# Editing a minibinder against NADH-quinone oxidoreductase subunit C

Target, bacterial NADH-quinone oxidoreductase subunit C: MTEREIFDVLKDKFVDRVIDFNENVDPWIRVRADAIADVAEYLHDDDQMKFESLMCLSGVDFPEHLTVVYHLYSTPNAQKVTLKVEVEREDPHIPTVENVWHVANWHERETYDMFGIVFDGHSDPRRILCPDDWQGFPLRKDYEVQKYYHGIRVEV

Starting binder, 66 residues: MTQEEVKKEVRKIVKKIKEKYGSNPSREIIFLYYVAMYHKFKKYFPEGEEYKLQMILREAMYDELN

The two are predicted to dock like this:
């Protein structure tokens, strides 16, 4: 199926929990945060979908919200889809999908670490990349990059 | 700057990291450079497409430096 055909199936099944389709060079489907776990299970398990591969999970910081981006692939059906879920910038929560794709466990820890998005139900929500004493979420737009950390000088 | 040009600049910086810290830097070094490069290059990606830069940096910092 094309990305638009996948959207049409998801919109029929999930109605208003699947919000819209952005048609451009890199199309995406916007999904509500409270639906992502159910949508993910459907995309993984349904015979016409068979999205066994989470290729990438990433955070994005917008002025008014944060977003989680999911890149999915199905080898059996030779198809791909991108999902985007918007969460509140001040209280960013989204259900975990680690029980759908095991690789999501690490990517969700990274996304929390970098952006502060909390993945509800995650089995090990500790910081993974940042040093234990790191303050703040370093990939947020308003984060000030330090030139020195514990005597380490970073030149880029 | 194009995304390909960003990849090339990231590779140049990774080469300098290897020269300064060796081929297996500490997690703290990898993290500090990842964050610094993200903020340096994010302006070359359309708003909302910065995850493409994260993918470039993950490959360069976690795949090539391990």
């Amino acid at each position: 199926m094309t990305e638009r055909e996948i959207f049409d199936v998801l919109k029929d099944k999930f109605v208003d929990r699947v919000i819209d389709f952005n048609e451009n060079v890199d199309p995406w489907i916007r999904v509500r945060a409270d639906a992502i776990a159910d949508v993910a299970e459907y995309l993984h398990d349904d015979d016409q979908m068979k999205f066994e591969s989470l290729m990438c999970l990433s955070g994005v910081d917008f002025p008014e919200h944060l977003t989680v981006v999911y890149h999915l692939y199905s080898t059996p059906n030779a198809q791909k889809v991108t999902l985007k879920v918007e969460v509140e910038r001040e209280d960013p929560h989204i259900p975990t999908v680690e029980n759908v794709w095991h690789v999501a466990n690490w990517h969700e820890r990274e996304t929390y670490d970098m952006f502060g998005i909390v993945f509800d139900g995650h089995s090990d929500p500790r910081r993974i990349l940042c040093p234990d004493d790191w303050q703040g979420f370093p990939l947020r737009k308003d984060y000030e990059v330090q030139k020195y950390y514990h005597g380490i000088r970073v030149e880029v | 700057m194009t995304q390909e040009e960003v990849k090339k600049e990231v590779r140049k910086i990774v080469k300098k990291i290897k020269e300064k810290y060796g081929s297996n830097p500490s997690r703290e070094i990898i993290f500090l450079y990842y964050v610094a490069m993200y903020h340096k290059f994010k302006k070359y990606f359309p708003e909302g497409e910065e995850y493409k830069l994260q993918m470039i940096l993950r490959e360069a910092m976690y795949d090539e430096l391990n």

The site spans target strands around S58 and H71, helical residues including E110 and M114, and loops running from R127 to the terminal V156. The binder's helix 2 lies mainly along those loops, while helix 3 meets the strands and E110. All structures and binding changes here are computed predictions, not observations.

Every edit is to the binder, and each variant is built on the running best, initially the starting design.

## Y38→K + E47→P + R58→W

Q: Would Y38→K + E47→P + R58→W make the binder better?

A: Probably not; it looks far worse. Previously, Y38 rests on target L139, E47 pairs with target K141, and R58 bonds to target L57, S58 and E110. The variant cannot be placed reliably, so contacts cannot show which edit is responsible.

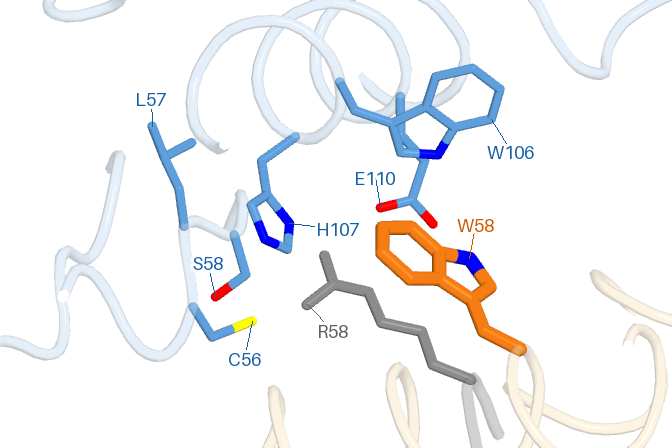
R58→W near target L57, S58 and E110, with the old side chain gray, the new one orange and target residues blue. Dashes in these pictures mark polar contacts in a single prediction; some don't hold up in repeat predictions, and the text doesn't count them.

## R27→Q + Y33→I + E47→D

Q: What does R27→Q + Y33→I + E47→D do to the interaction with the target?

A: It is predicted to loosen it. In helix 2, Q27 loses arginine's hydrogen bond to the target's I128 backbone, and I33 only grazes target V156, where tyrosine covered V154 and V156. D47 keeps the salt bridge to target K141 but leaves F62.

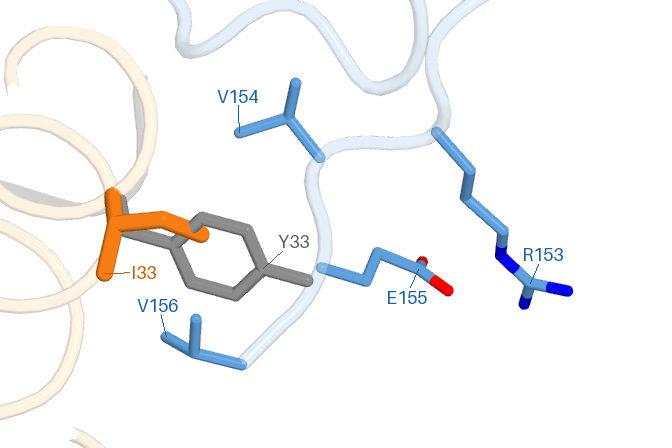
Y33→I beside target V154 and V156.

## I29→H + E50→M + Y51→F

Q: Would I29→H + E50→M + Y51→F bind any differently from the running best?

A: Yes, more weakly in the model. H29 still meets target I152. In helix 3, M50 trades a salt bridge with target K141 for nonpolar contact with V60, while F51 keeps target H71 but loses V60. Removing polar groups here may contribute.

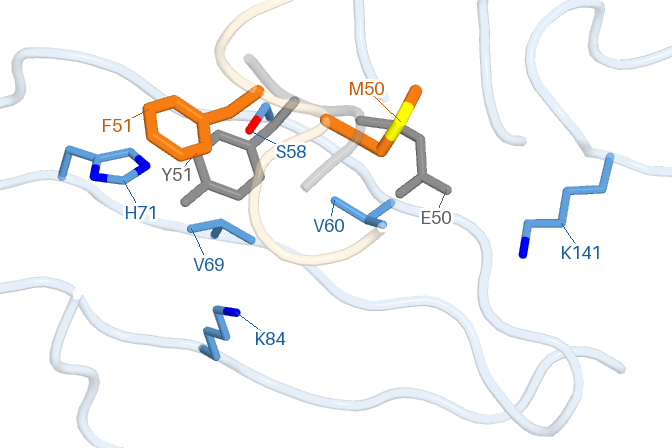
Y51→F and E50→M with target V60, H71 and K141.

## G48→Q + Y51→Q + R58→G

Q: I need a binder at least as good as the running best. Does G48→Q + Y51→Q + R58→G clear that bar?

A: No, it is predicted to fall short. Loop residue Q48 gains target W28, F62 and hydrogen bonds to K84. But Q51 only skims the strands, and G58, lacking a side chain, loses arginine's bonds. The losses apparently outweigh the gains.

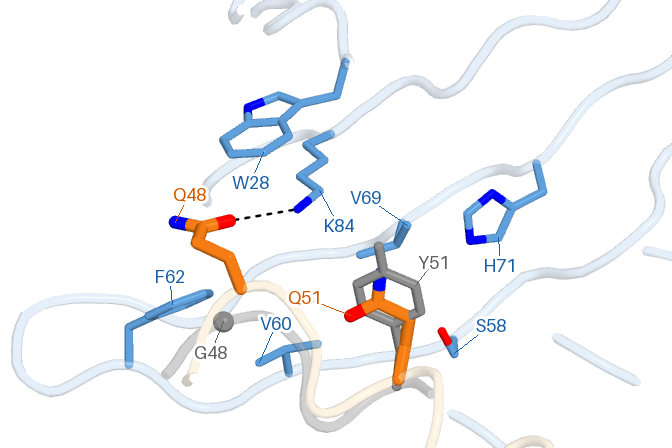
Y51→Q and G48→Q with target W28, F62, H71 and K84.

## Q54→D

Q: Could Q54→D cost the binder some of its grip?

A: Yes, the predicted grip loosens. From helix 3, glutamine reaches the target's G59 backbone, F115 and L139. The shorter aspartate merely brushes target S58 and L139, suggesting that in this setting it finds no replacement partner.

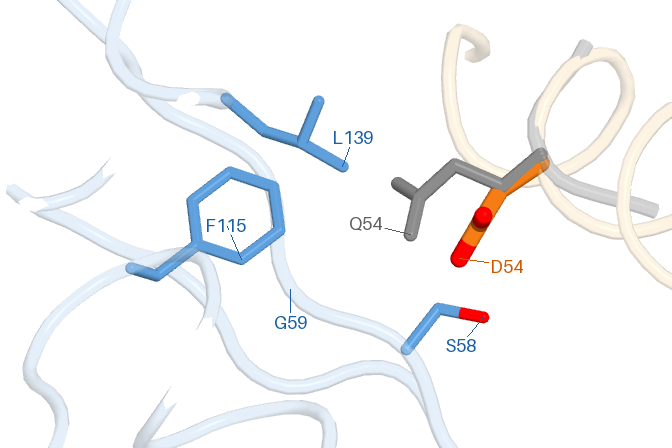
Q54→D among target S58, G59, F115 and L139.

## Y38→M + E47→A + R58→N

Q: Would Y38→M + E47→A + R58→N improve the binder?

A: Probably not; it looks far worse, with no dependable bound arrangement. The edits remove the ring on target L139 and the charges facing target K141 and E110. These positions apparently matter collectively, though none is isolated.

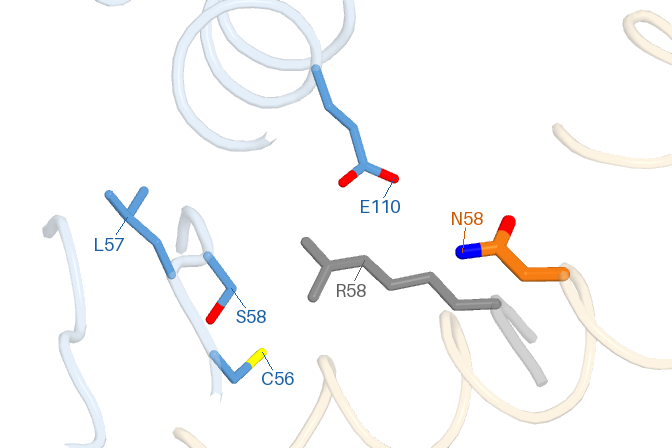
R58→N near target L57, S58 and E110.

## I13→W + K20→N + Y51→R

Q: How does I13→W + K20→N + Y51→R affect the interaction?

A: The modelled interaction loosens. In helix 1, W13 still meets target V156, and N20 loses a faint touch on target R153. R51 leaves target V60 but hydrogen-bonds to H71, while binder R27 loses its bond to target I128. Bonding to H71 is apparently not enough.

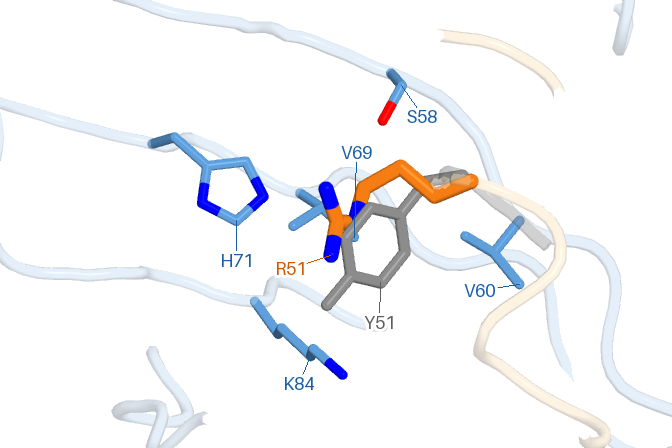
Y51→R beside target S58, V69 and H71.

## R27→K + Y51→R + Q54→M

Q: Would R27→K + Y51→R + Q54→M bind any differently?

A: Yes, far more weakly by prediction. The edits replace the side chains bonded to the target's I128 and G59 backbones and the ring against its V60 and H71. The model finds no trustworthy placement, so the cause stays unresolved.

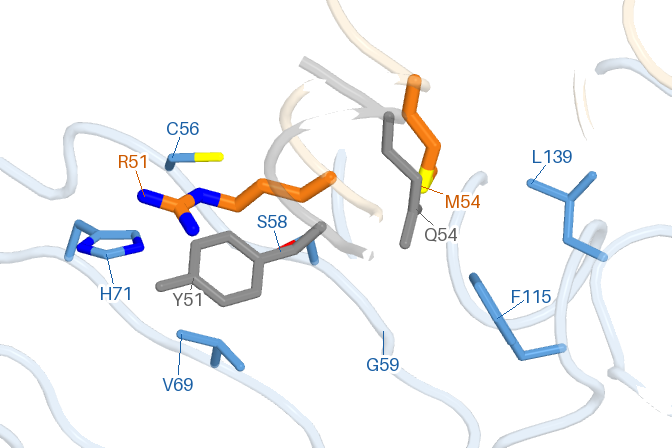
Q54→M and Y51→R with target G59, H71, F115 and L139.

## H39→Y

Q: Does H39→Y at least match the running best?

A: No, it falls short in the prediction. This helix 2 position keeps its bond to the target's P138 backbone and adds one to R140, but leaves L139. Binder E50 and R58 also lose bonds to target K141 and S58. Despite gains elsewhere, the larger ring may unsettle neighbouring contacts.

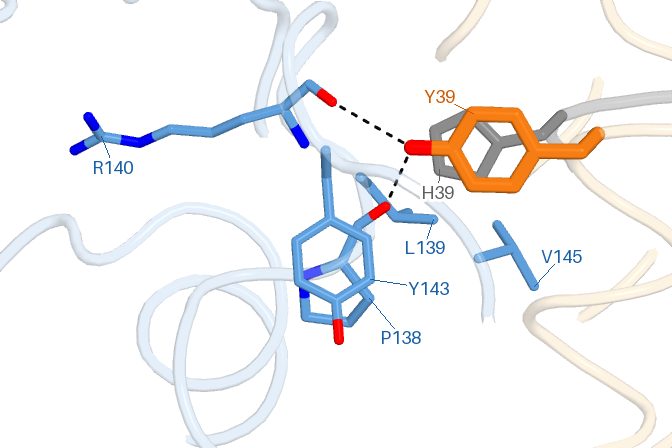
H39→Y beside target P138, R140 and V145.

## G48→F

Q: Could G48→F cost the binder some grip?

A: Yes, the computed grip loosens. Glycine lies close to target V60, F62 and K84, whereas phenylalanine settles against target D26, a poor partner for a nonpolar ring. Binder R58 loses its bond to target S58. The loop may have little room for bulk.

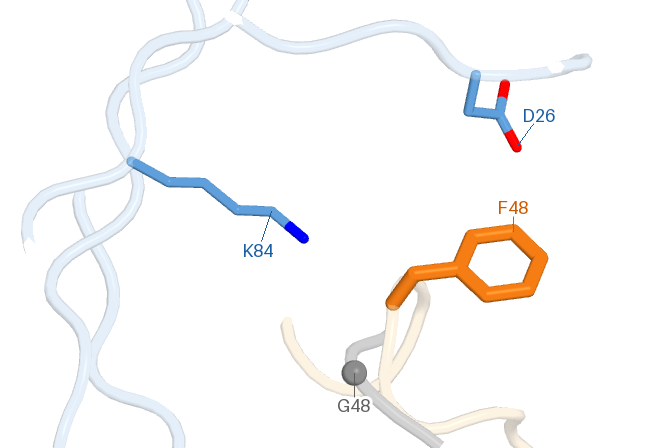
G48→F near target D26 and K84, with the old binder laid onto the new pose.

## H39→Y + Y51→D + M61→R

Q: Would H39→Y + Y51→D + M61→R make the binder better?

A: Probably, yes, and it becomes the running best. Y39 bonds to the target's P138 and R140 backbones while retaining L139. D51 hydrogen-bonds to target H71, and R61 forms a salt bridge with target E110, where methionine made no lasting contact. Since H39→Y alone looked worse, the gain presumably needs one or both helix 3 edits.

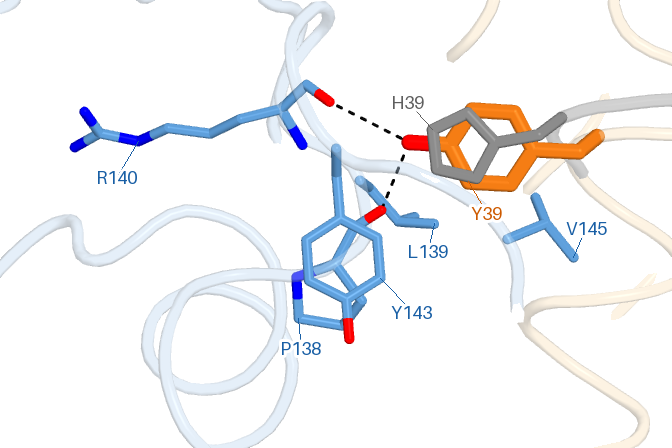
H39→Y with target P138, L139, R140 and V145.

## I29→V

Q: What does I29→V do to the interaction?

A: Nothing notable; the predicted interaction holds. Valine is one carbon smaller but still lies against target I152, which seems sufficient. The running best keeps I29.

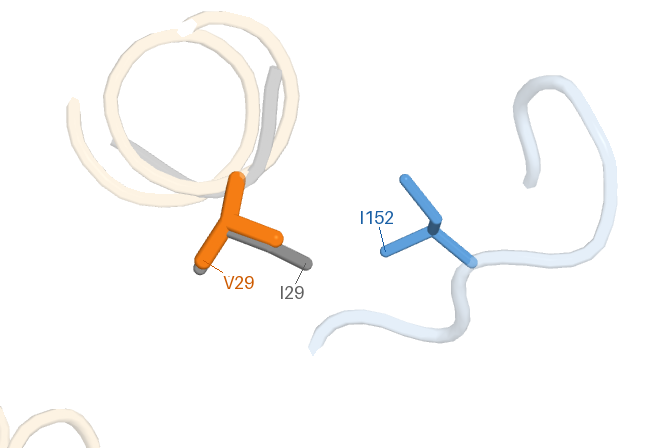
I29→V beside target I152.

## D51→Y

Q: Would D51→Y bind any differently from the running best?

A: Yes, more weakly in the model. Tyrosine contacts target V60, V69 and H71 but lacks aspartate's hydrogen bond to H71. This isolates a contribution from D51, which stays. A short polar side chain seems to suit this spot better than a ring.

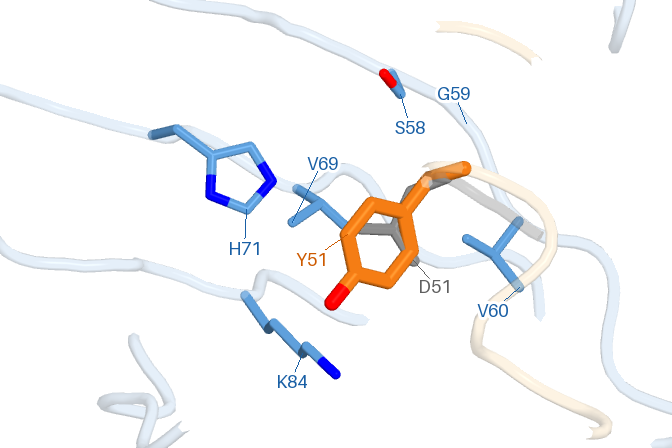
D51→Y among target V60, V69 and H71.

## R58→K

Q: Is R58→K at least as good as the running best?

A: Yes, it is predicted to surpass it, and is carried forward. Lysine keeps arginine's contact with target C56, bond to the L57 backbone and salt bridge to E110, and adds a hydrogen bond to H107. Its compact charged tip may fit these partners better.

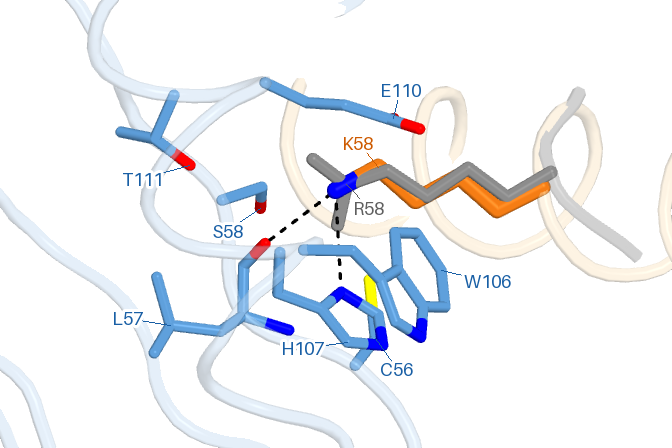
R58→K with target C56, L57, H107 and E110.

## K16→R

Q: Could K16→R weaken the binder's grip?

A: No, the predicted grip stays about the same. Lysine in helix 1 has no persistent partner, and arginine only grazes target E155, probably too little to matter. The running best is unchanged.

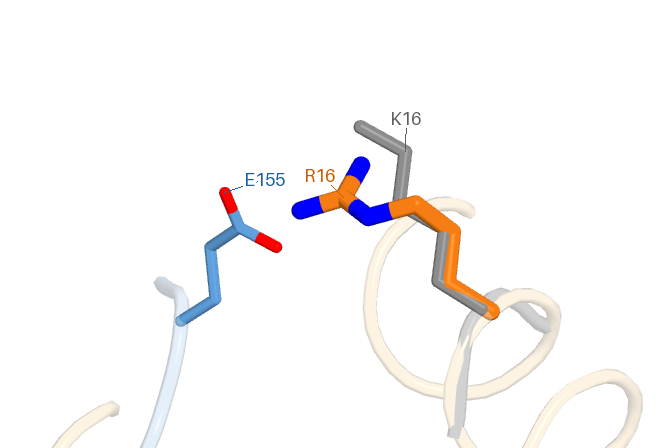
K16→R near target E155.

## F31→Y + A36→T + K40→M

Q: Would F31→Y + A36→T + K40→M improve the binder?

A: Probably not; it looks worse. Y31 keeps phenylalanine's contacts in the target pocket around M114, L129 and W134. However, T36 and M40 both lose target V156, including lysine's backbone hydrogen bond, and so does binder I13. Releasing the target's tail is a plausible cause.

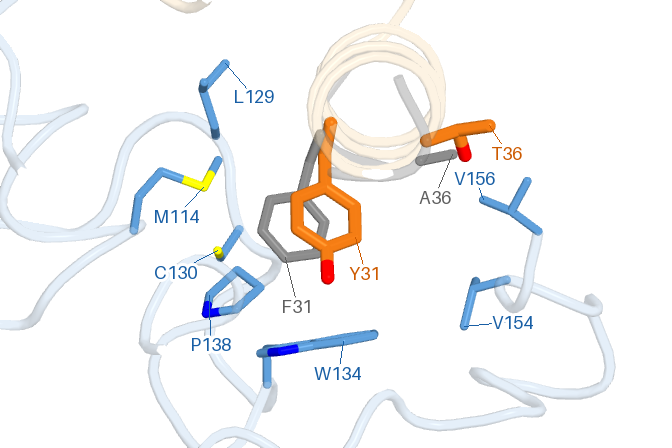
F31→Y and A36→T with target M114, W134, P138 and V156.

## M37→F + Y39→H + Q54→Y

Q: What does M37→F + Y39→H + Q54→Y do to the interaction?

A: It is predicted to loosen it greatly. F37 makes firmer contact with target V156, but H39 drops the bond to target R140. Y54 trades target G59 and F115 for a bond to E110, and binder R27 loses its salt bridge to target D132. These exchanges do not clearly explain so large a decline.

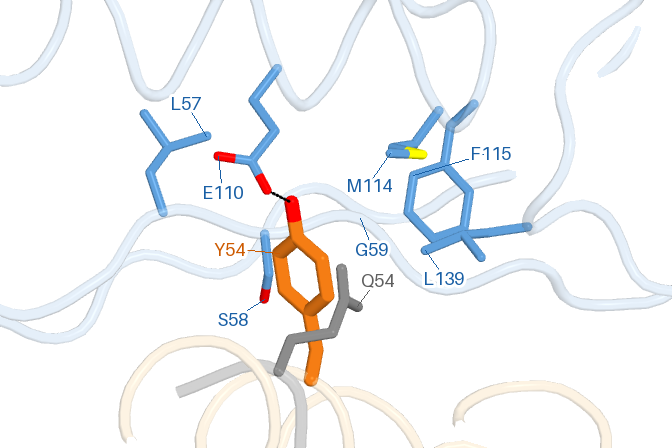
Q54→Y among target G59, E110, F115 and L139.

## R11→Y + K16→R + Q54→D

Q: Would R11→Y + K16→R + Q54→D bind any differently?

A: Yes, more strongly by prediction, and all three edits are kept. Position 11 stays off the interface, and R16 brushes target E155. D54 gives up target G59, F115 and L139 but now hydrogen-bonds to S58, while binder R27 regains the target's I128 backbone. Q54→D looked worse in the starting design, so its effect may depend on its neighbours; no single edit can be credited.

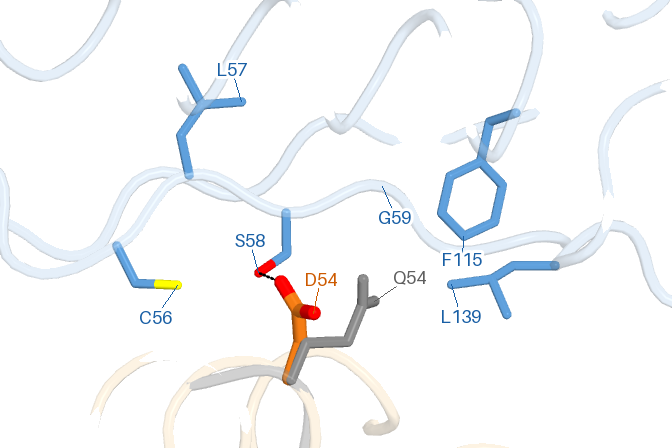
Q54→D with target S58, G59, F115 and L139.

## R27→M + F31→M + K40→M

Q: Could R27→M + F31→M + K40→M cost the binder some grip?

A: Yes, the modelled grip loosens. M27 cannot reproduce arginine's bonds to the target's I128–C130 backbone and D132. M31 retains only target L129 and W134 from the ring's pocket, and M40 releases target V156. Methionine seems to supply neither the polar tips nor the broad face needed.

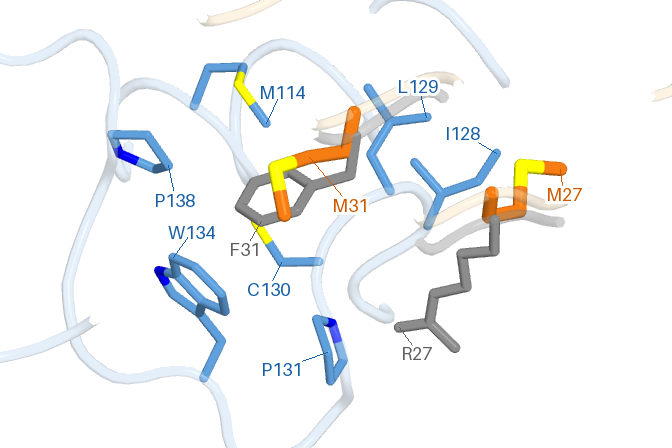
F31→M and R27→M with target I128, L129, C130 and W134.

## What the predictions favor

The overall best carries R11→Y + K16→R + H39→Y + Y51→D + Q54→D + R58→K + M61→R. It is predicted to bind far better than the start, with a confidently modelled interface.

Final binder: MTQEEVKKEVYKIVKRIKEKYGSNPSREIIFLYYVAMYYKFKKYFPEGEEDKLDMILKEARYDELN

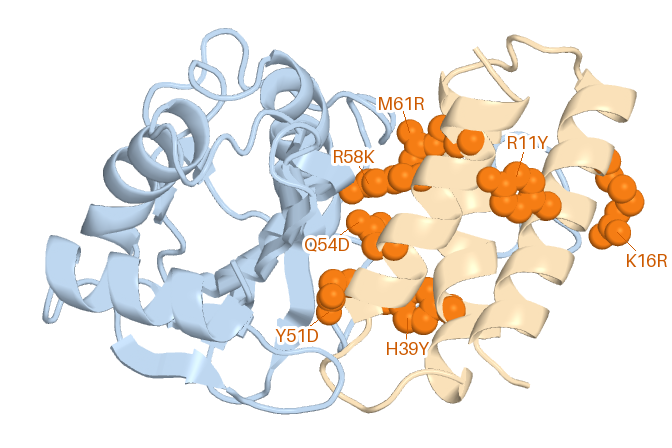
The final complex, with the target pale blue, the binder pale orange and side chains that differ from the start as orange spheres.

On binder helix 2, the predictions favor an aromatic F31 in the target's M114, L129 and W134 pocket, R27 bonded along its I128–C130 backbone, and K40 with nonpolar neighbours holding its V156. Binder Y38 and Y39 cover target L139, and either isoleucine or valine serves at binder position 29. Most of these preferences are inferred from grouped edits.

On helix 3, they favor short acidic side chains facing the strands, with D51 at target H71 and D54 at target S58. They also favor positive ones further along, with K58 at the target's L57 backbone and R61 at its E110. D51 and K58 have the clearest individual support. In the preceding loop, binder E47 pairs with target K141.

The predictions argue against phenylalanine at binder position 48, a ring at 51, and edits that strip the charges from 27, 40 or 58. They also argue against adding Y39 or D54 alone to the starting design, since each appears only in improvements made together with other edits.